The target is argininosuccinate lyase from Paracoccaceae, represented by a sequence that may be a single domain of the protein. Its site combines a strand available for backbone pairing with a neighbouring loop rich in glycine and hydrophobic residues, and the binder is a nanobody. All structures and binding outcomes described here are computational predictions, not measurements.

Target sequence: MIGRSAFTVVALAAMTLPALADDVTFTLSNMSSADLTEFYASPVGNDNWEENILGGGVLSAGASGEVTINGAQGCDYDLRMVFADGDVVEDSSNICDTATYTIQ

Starting nanobody: QVQLVESGGGMVQPGGSLRLSCAASGFDFGSYAMSWVRRAPGKGPEWVSSITSSSDILLYADSVKGRFTISRDNAKNTLYLQMNSLKPEDTALYYCAKISDEGGRVYLDWGQGTQVTVSS

Predicted structure:
């Protein structure tokens, strides 16, 4: 009988199931004075995306929208927000515990 | 060469449903986030919804959340907007849109739009 801890750790790492995952939904609230023109979200520690999620849309100053992340890869996400006045805000958030992410 | 052709608009009563389509060509559709934007009579453009290239992230303006569903079929190069529980304030010309970055220049592309009219 073999109780190799290294083998057990590999088997647990191989438990990365397909993301039949819970969708995570939160409100993105732009309470700043500038229109949000680009929005990016990625899991913390992951750097393989570059999509502007707004895709040509604009979240106006004072407006809010709902973000749904299908099959979220954990709860900690990096966010990048680019505004019409040229400001850039980068942050990290626990999207599972955040009902509303507010930009001020 | 980017072409976006919206369709599926029409006249419906309040509470009705419509499904909009946007046929895309001239670019690698599956590599870009896409959005729906609408323009109501006498108003400027209003963002409605966005979807990432793989559909893993969906965004909705608060005015449409819970009623509209964005989706895409990358095999057919088509973007969709399912609109349920339509209200008169949803009356607008609906466009699909994308942003391109070519040679350091940013381009916004959208189609001709499809008219949605919600009235009794």
């Amino acid at each position: 009988m073999i109780g190799r801890s290294a083998f057990t750790v590999v088997a647990l790492a191989a438990m990365t199931l397909p993301a039949l995952a819970d969708d995570v939904t939160f409100t993105l609230s732009n309470m700043s004075s500038a229109d949000l023109t680009e929005f990016y979200a990625s899991p913390v520690g992951n750097d393989n995306w570059e999509e502007n999620i707004l895709g040509g849309g604009v979240l106006s100053a004072g407006a809010s929208g709902e973000v749904t992340i299908n099959g979220a890869q954990g709860c900690d996400y990096d966010l990048r927000m680019v505004f019409a006045d040229g400001d850039v805000v980068e942050d990290s958030s626990n999207i599972c515990d955040t009902a509303t992410y507010t930009i001020q | 060469q980017v072409q976006l052709v919206e369709s599926g608009g029409g006249m419906v009563q309040p509470g009705g449903s419509l499904r909009l389509s946007c046929a895309a060509s001239g670019f690698d559709f599956g590599s870009y986030a896409m959005s729906w934007v609408r323009r109501a009579p006498g108003k400027g453009p209003e963002w409605v919804s966005s979807i990432t290239s793989s559909s893993d992230i969906l965004l909705y303006a608060d005015s449409v959340k819970g009623r509209f569903t964005i989706s895409r079929d990358n095999a057919k190069n088509t973007l969709y907007l399912q609109m349920n529980s339509l209200k008169p304030e949803d009356t607008a010309l609906y466009y699909c849109a994308k942003i391109s970055d070519e040679g350091g220049r940013v381009y916004l592309d959208w189609g001709q739009g499809t008219q949605v009219t919600v009235s009794s």

Residues are numbered sequentially along each chain, without an antibody numbering scheme. Initially, binder Asp56, Leu58, Tyr60 and Asp62 form backbone hydrogen bonds with target Asn70, Thr68, Glu66 and Ser64, respectively. Binder Ser35, Ser50 and Ser53 hydrogen-bond to the target loop spanning Glu51 to Leu59, while binder Trp47, Ile57 and Leu59 cover its hydrophobic side chains. Each step mutates the template, meaning the best design so far, and is judged against it.

## Step 1: Thr52Ser

Thr52Ser removes a methyl group from a CDR2 residue that rests against target Glu51 and Ile53. The mutation is predicted to improve binding and enters the template. Ser52 only grazes those two residues, so added contact does not explain the gain. The smaller side chain may let the target loop settle more comfortably against CDR2.

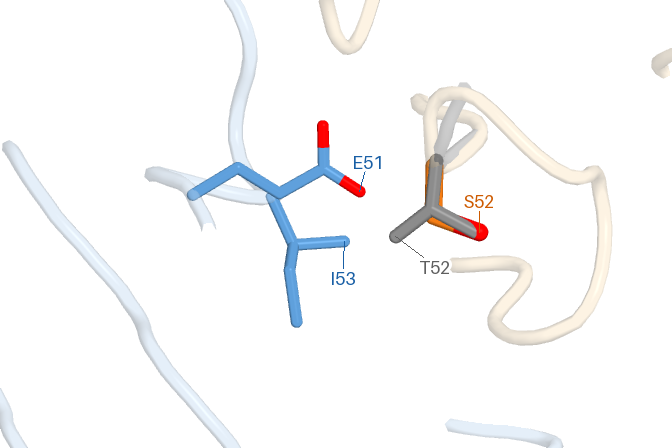
Thr52Ser beside target Glu51 and Ile53, with the old side chain in gray, the new one in orange and target residues in blue. Each close-up shows one of several predicted models, with close polar atoms joined by dashes; some don't hold up in repeat predictions, and the text doesn't count them.

## Step 2: Met34Tyr

In CDR1, Met34Tyr replaces a residue in marginal contact with target Gly55. This is predicted to impair binding. Tyr34 finds no stable partner, binder Ala33 loses its contacts with target Glu51 and Ile53, and the hydrogen bond from binder Ser50 shifts from target Leu54 to Ile53. Position 34 usually faces the nanobody core, so the ring probably acts by displacing its neighbours.

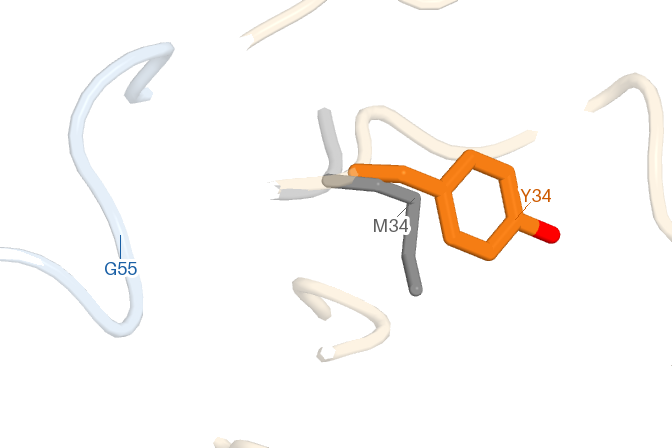
Met34Tyr shown with target Gly55.

## Step 3: Ser50Thr

Ser50Thr adds a methyl group to a CDR2 serine that lies against target Leu54 and hydrogen-bonds to its backbone. The change is predicted to diminish binding sharply, and the complex can no longer be modelled with confidence. Since threonine retains the hydroxyl, the likely problem is a lack of room for branching.

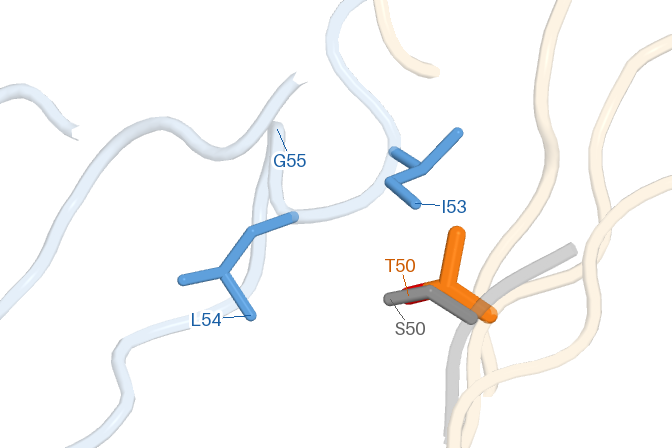
Ser50Thr beside target Ile53, Leu54 and Gly55.

## Step 4: Ile57His/Leu59Arg

Ile57His/Leu59Arg alters two CDR2 side chains, the first touching target Ile53 and Ile69, the second target Ile53, Leu54 and Val67. Together they are predicted to impair binding severely. No reliable arrangement of the complex emerges. Polar and charged groups plausibly suit this hydrophobic patch poorly, although their separate effects are unknown.

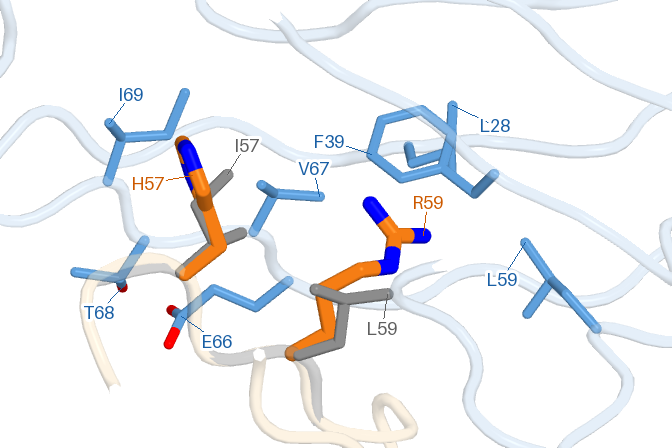
Ile57His/Leu59Arg laid onto the template's pose, with target residues including Phe39, Val67 and Ile69.

## Step 5: Asp56Ser/Leu58Ile

Asp56Ser/Leu58Ile changes the CDR2 residues whose backbones pair with target Asn70 and Thr68. The pair is predicted to diminish binding greatly. Both backbone bonds survive and Ser56 gains a hydrogen bond to target Glu50, but binder Trp47 loses contact with target Val58 and Leu59, and binder Asp101 approaches the similarly charged target Glu38. These distant changes suggest an unfavourable shift across the interface.

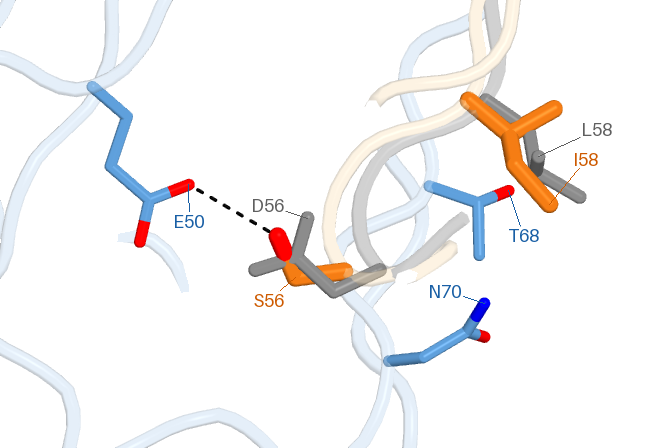
Asp56Ser/Leu58Ile with target Glu50, Thr68 and Asn70.

## Step 6: Asp56Ser

Asp56Ser now appears alone, at the position paired with target Asn70. It is predicted to impair binding, though less than the double mutation. The backbone bond persists, while binder Trp47 again parts from target Val58. The comparison suggests that Leu58Ile adds a cost in step 5, and that aspartate may help shape the CDR2 turn.

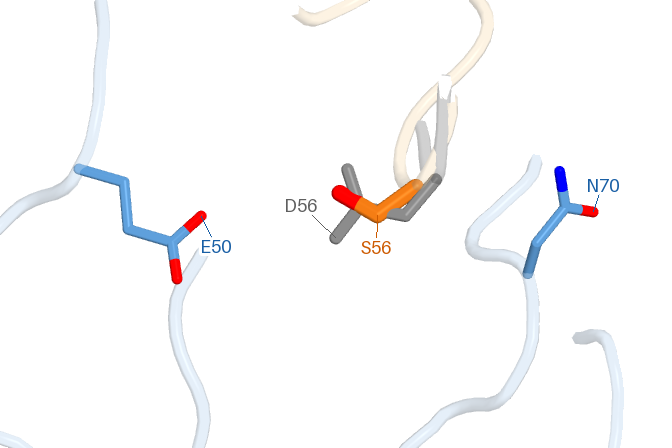
Asp56Ser near target Glu50 and Asn70.

## Step 7: Leu59Ala

Leu59Ala shortens the binder side chain that covers target Ile53, Leu54 and Val67. The truncation is predicted to diminish binding. Ala59 only skims target Ile53, Glu66 and Val67, and binder Ser50 loses its hold on target Leu54, bonding to the Ile53 backbone instead. Leucine probably supplies the nonpolar bulk needed between the target's loop and strand.

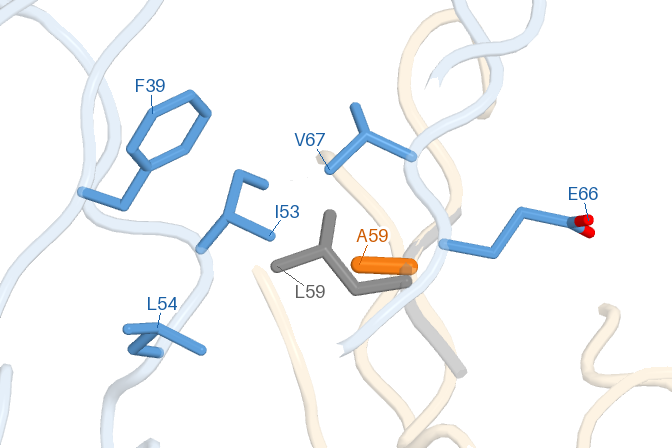
Leu59Ala among target Phe39, Ile53, Leu54, Glu66 and Val67.

## Step 8: Asp56Val

Asp56Val puts a branched, nonpolar side chain on the residue that pairs with target Asn70. This mutation is predicted to impair binding strongly. The pairing remains, but binder Ala33 trades its backbone hydrogen bond to target Glu51 for simple packing. Valine tolerates tight turns less readily than aspartate or serine, which could account for the larger penalty.

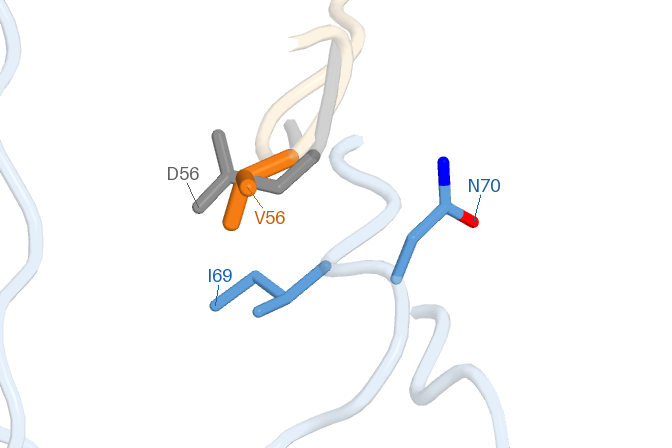
Asp56Val beside target Ile69 and Asn70.

## Step 9: Ala33Pro/Asp56Ser

Ala33Pro/Asp56Ser combines the serine opposite target Asn70 with a mutation in CDR1, where Ala33 touches target Ile53 and bonds through its backbone to target Glu51. The combination is predicted to diminish binding. Pro33 lies against target Glu51 and Gly55 but lacks the amide hydrogen for the former bond, while Ser56 keeps its pairing. Because Asp56Ser is already unfavourable alone, proline's own effect is uncertain.

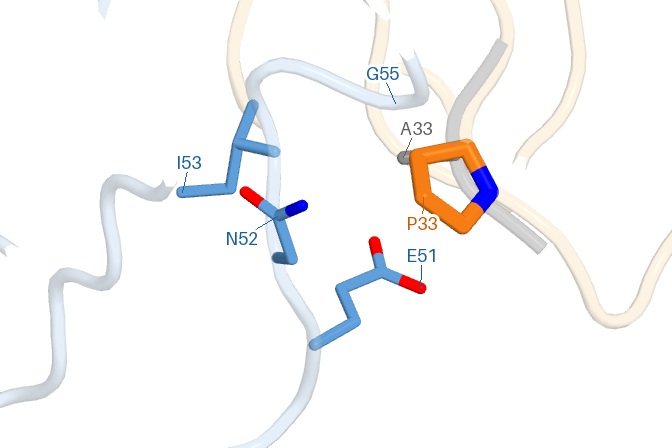
Ala33Pro with target Glu51, Asn52, Ile53 and Gly55.

## Step 10: Ser35Leu/Ser52Leu

Ser35Leu/Ser52Leu enlarges two binder serines: Ser35 in CDR1 hydrogen-bonds to the backbone of target Gly55, and Ser52 lightly touches target Glu51 and Ile53. The leucines are predicted to impair binding severely, leaving no dependable model of the complex. Crowding of the target loop and loss of the Ser35 hydroxyl are both plausible causes.

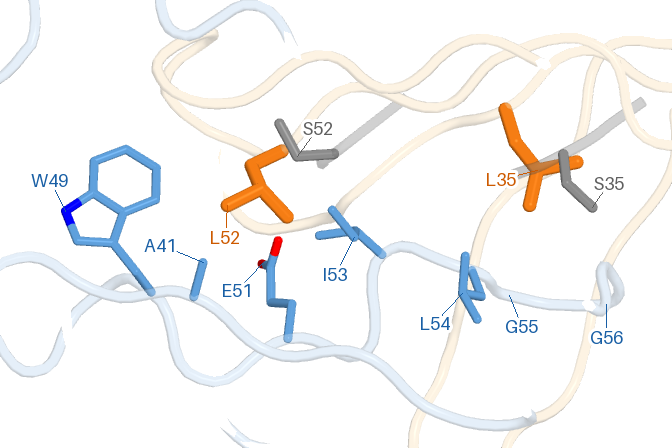
Ser35Leu/Ser52Leu with target residues including Glu51, Ile53, Leu54 and Gly55.

## Step 11: Ser52Phe

Ser52Phe introduces an aromatic ring where the binder's serine just reaches target Glu51 and Ile53. It is predicted to diminish binding drastically, and the nanobody cannot be placed with confidence. Taken with the preference for serine over threonine, this suggests that position 52 has very little space.

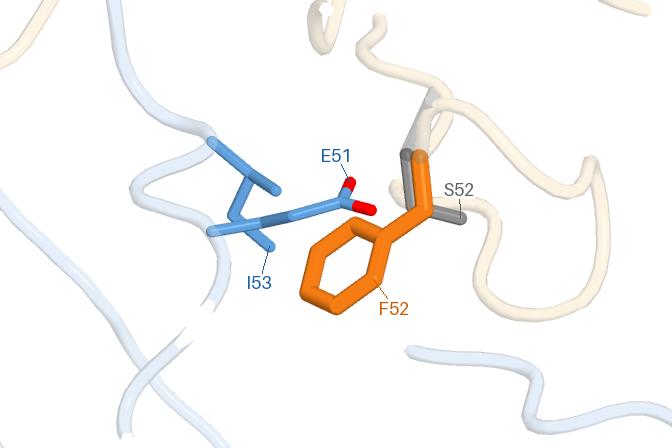
Ser52Phe next to target Glu51 and Ile53.

## Step 12: Ala33Phe/Leu58Gln

Ala33Phe/Leu58Gln replaces the alanine that contacts target Glu51 and Ile53 and the leucine that pairs with target Thr68. These mutations are predicted to impair binding greatly. Without a trustworthy complex, new contacts cannot be assigned. Phenylalanine may crowd the target loop, but a contribution from glutamine cannot be excluded.

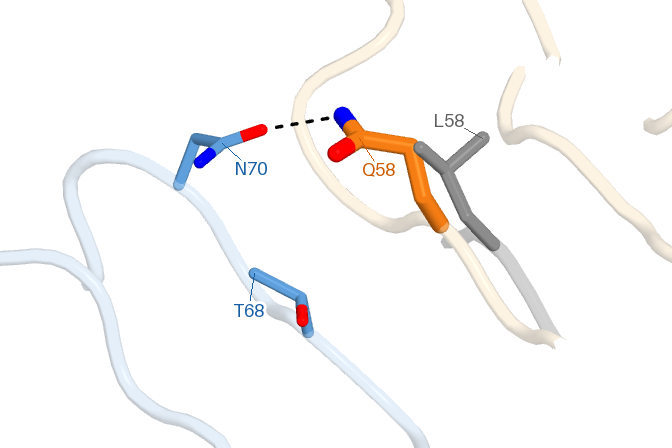
Leu58Gln beside target Thr68 and Asn70.

## Step 13: Ile51Trp

Ile51Trp changes a CDR2 residue with only a glancing contact to target Ile53. Tryptophan here is predicted to diminish binding sharply, and no convincing bound structure results. Position 51 normally points into the nanobody, so the large ring may distort the support for CDR2.

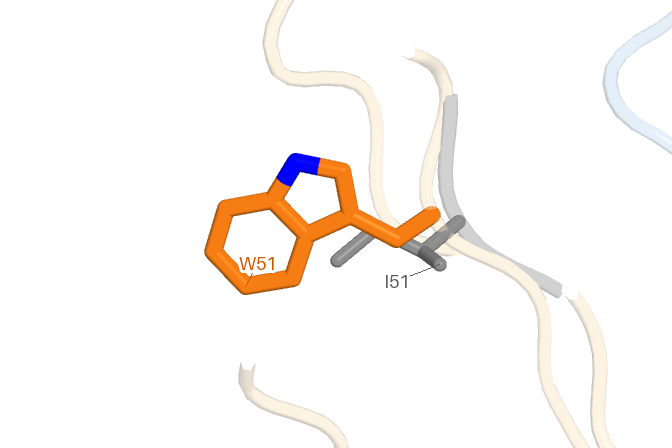
Ile51Trp, with no target residue close enough to be drawn.

## Step 14: Ser31Gly/Ser52Phe

Ser31Gly/Ser52Phe removes a CDR1 side chain that brushes target Glu51 and again places phenylalanine near target Glu51 and Ile53. The result is predicted to impair binding severely, with the binder's placement unresolved. Ser52Phe alone behaves similarly, so any flexibility from glycine appears insufficient to accommodate the ring.

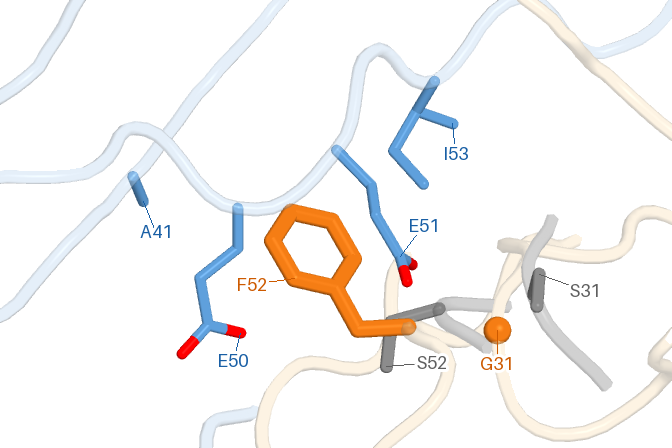
Ser31Gly/Ser52Phe with target Ala41, Glu50, Glu51 and Ile53.

## Step 15: Asp56His

Asp56His brings an imidazole ring to the backbone partner of target Asn70. The mutation is predicted to diminish binding. His56 keeps the pairing, touches target Ile69 and adds hydrogen bonds to target Tyr77 and the Asn70 backbone. However, binder Ala33 loses its bond to target Glu51 and its contact with Ile53, and binder Trp47 leaves target Val58. The local gains seem to come at the expense of the wider fit that aspartate supports.

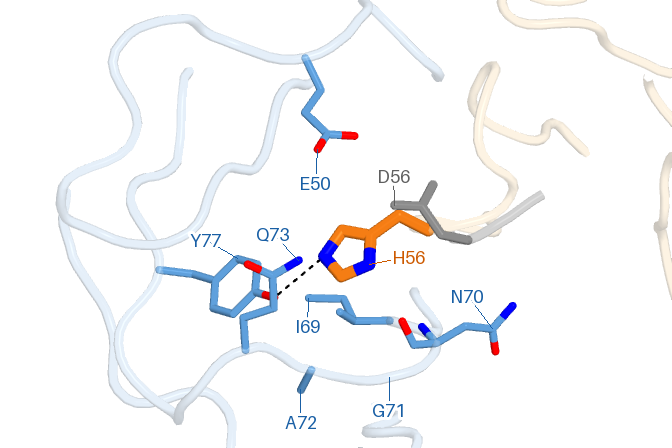
Asp56His among target residues including Ile69, Asn70 and Tyr77.

## Step 16: Ile99Val/Asp101Tyr

Ile99Val/Asp101Tyr alters CDR3, where Ile99 rests on target Gly55 and Gly56 and Asp101 has no persistent target contact. The pair is predicted to boost binding and joins Thr52Ser in the template. Val99 preserves both glycine contacts, and Tyr101 hydrogen-bonds to target Asn52. That bond and the removal of a negative charge near an acidic surface may both help, although neither mutation is tested alone.

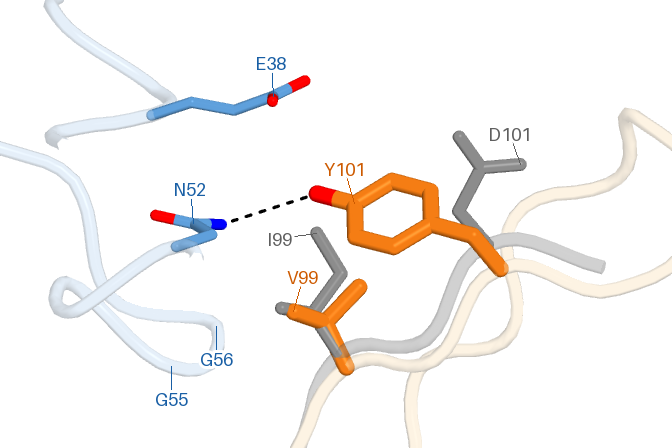
Ile99Val/Asp101Tyr with target Glu38, Asn52, Gly55 and Gly56.

## Step 17: Ser55Asn/Ile57Leu

In CDR2, Ser55Asn/Ile57Leu replaces a serine whose backbone bonds to target Asn70 and an isoleucine that covers target Ile53 and Ile69. The change is predicted to impair binding strongly. Those contacts all persist, and Leu57 also reaches target Ala41, but binder Ala33 and Trp47 lose contact with target Ile53 and Leu59, respectively. The contacts do not readily explain so large a penalty or identify the mutation responsible.

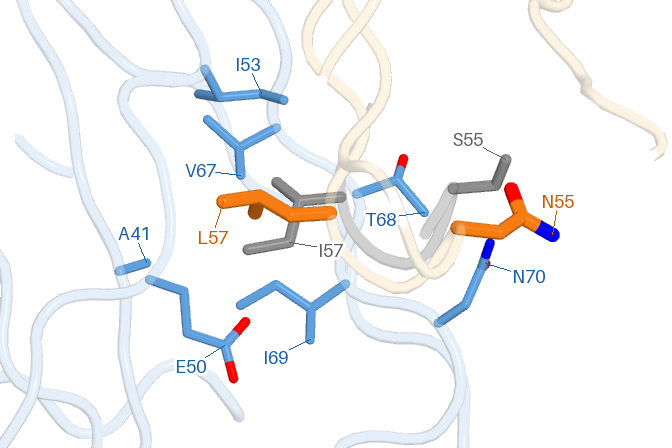
Ser55Asn/Ile57Leu with target residues including Ala41, Ile53, Ile69 and Asn70.

## Step 18: Leu108Tyr

Leu108Tyr enlarges a CDR3 residue that scarcely reaches target Gly56. It is predicted to improve binding and is carried into the template. Tyr108 now sits against that glycine, while binder Leu59 shifts its packing from target Ile53 to Val67. Glycine leaves the backbone exposed, which probably offers a good surface for a flat ring.

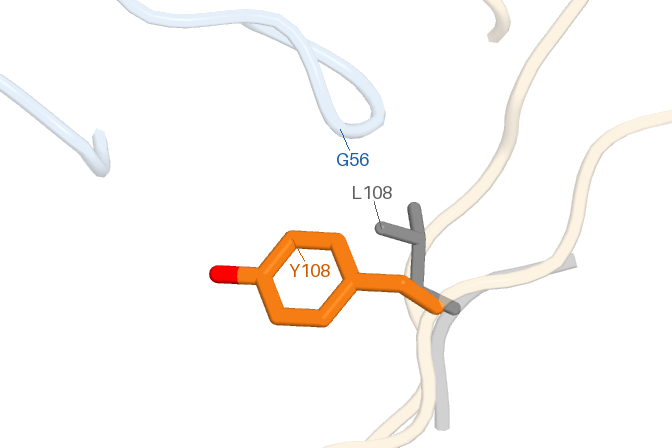
Leu108Tyr beside target Gly56.

## Step 19: Ser50Ile/Leu58Tyr

Ser50Ile/Leu58Tyr replaces the serine that touches and hydrogen-bonds to target Leu54, along with the leucine paired with target Thr68. This combination is predicted to diminish binding greatly and yields no reliable complex. Isoleucine removes the hydroxyl and adds bulk where even threonine is disfavoured, making it the likelier cause, though the effect of Tyr58 is not isolated.

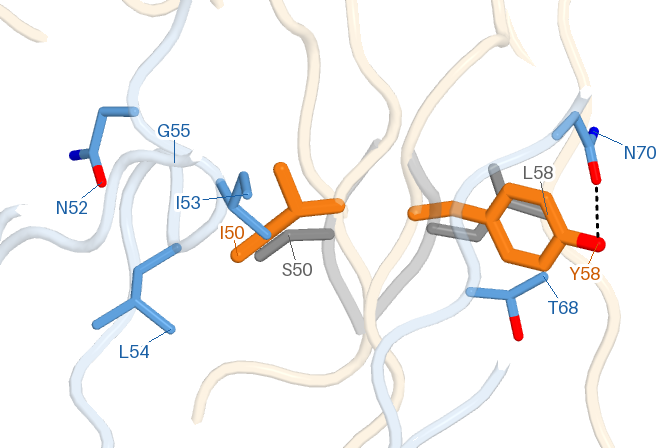
Ser50Ile/Leu58Tyr with target residues including Ile53, Leu54, Thr68 and Asn70.

## The final design and the target's preferences

The best design carries Thr52Ser/Ile99Val/Asp101Tyr/Leu108Tyr. Together these mutations are predicted to improve binding greatly over the starting nanobody. The interface is modelled with confidence, and in it binder Tyr101 also lies against target Glu38.

Final nanobody: QVQLVESGGGMVQPGGSLRLSCAASGFDFGSYAMSWVRRAPGKGPEWVSSISSSSDILLYADSVKGRFTISRDNAKNTLYLQMNSLKPEDTALYYCAKVSYEGGRVYYDWGQGTQVTVSS

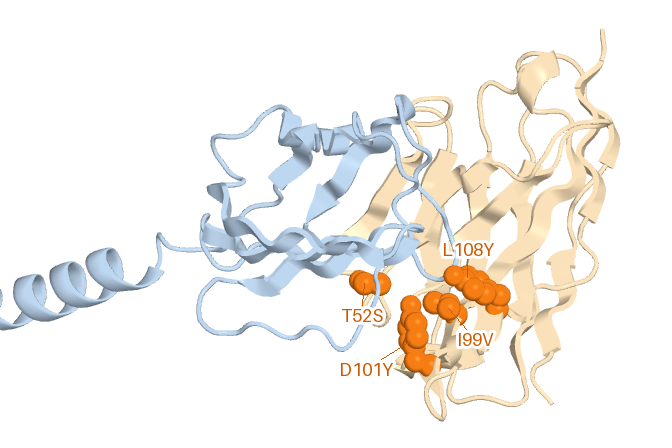
The whole final complex, with the target in pale blue, the binder in pale orange and side chains that differ from the start as orange spheres.

The predictions favour a binder that pairs its backbone with target Ser64 to Asn70 through positions 56, 58, 60 and 62, and covers the adjacent hydrophobic surface with Trp47, Ile57 and Leu59. Side chains matter even where the backbone makes the contact: binder Asp56 is preferred to serine, valine and histidine, and no variant replacing Leu58 is favoured. Against the target loop, the preferred binder residues are small, with Ala33, Ser35, Ser50 and Ser53 supplying hydrogen bonds and Ser52 apparently leaving room. In CDR3, the favoured set is Val99 and Tyr108 over the target's glycines, with Tyr101 beside target Glu38 and Asn52.

The same predictions argue against added bulk at binder positions 50 and 52, large aromatic rings at the probably inward-facing positions 34 and 51, shortening Leu59, or making positions 57 and 59 polar together. They favour keeping the close fit of CDR1 and CDR2 and adding aromatic contact through CDR3.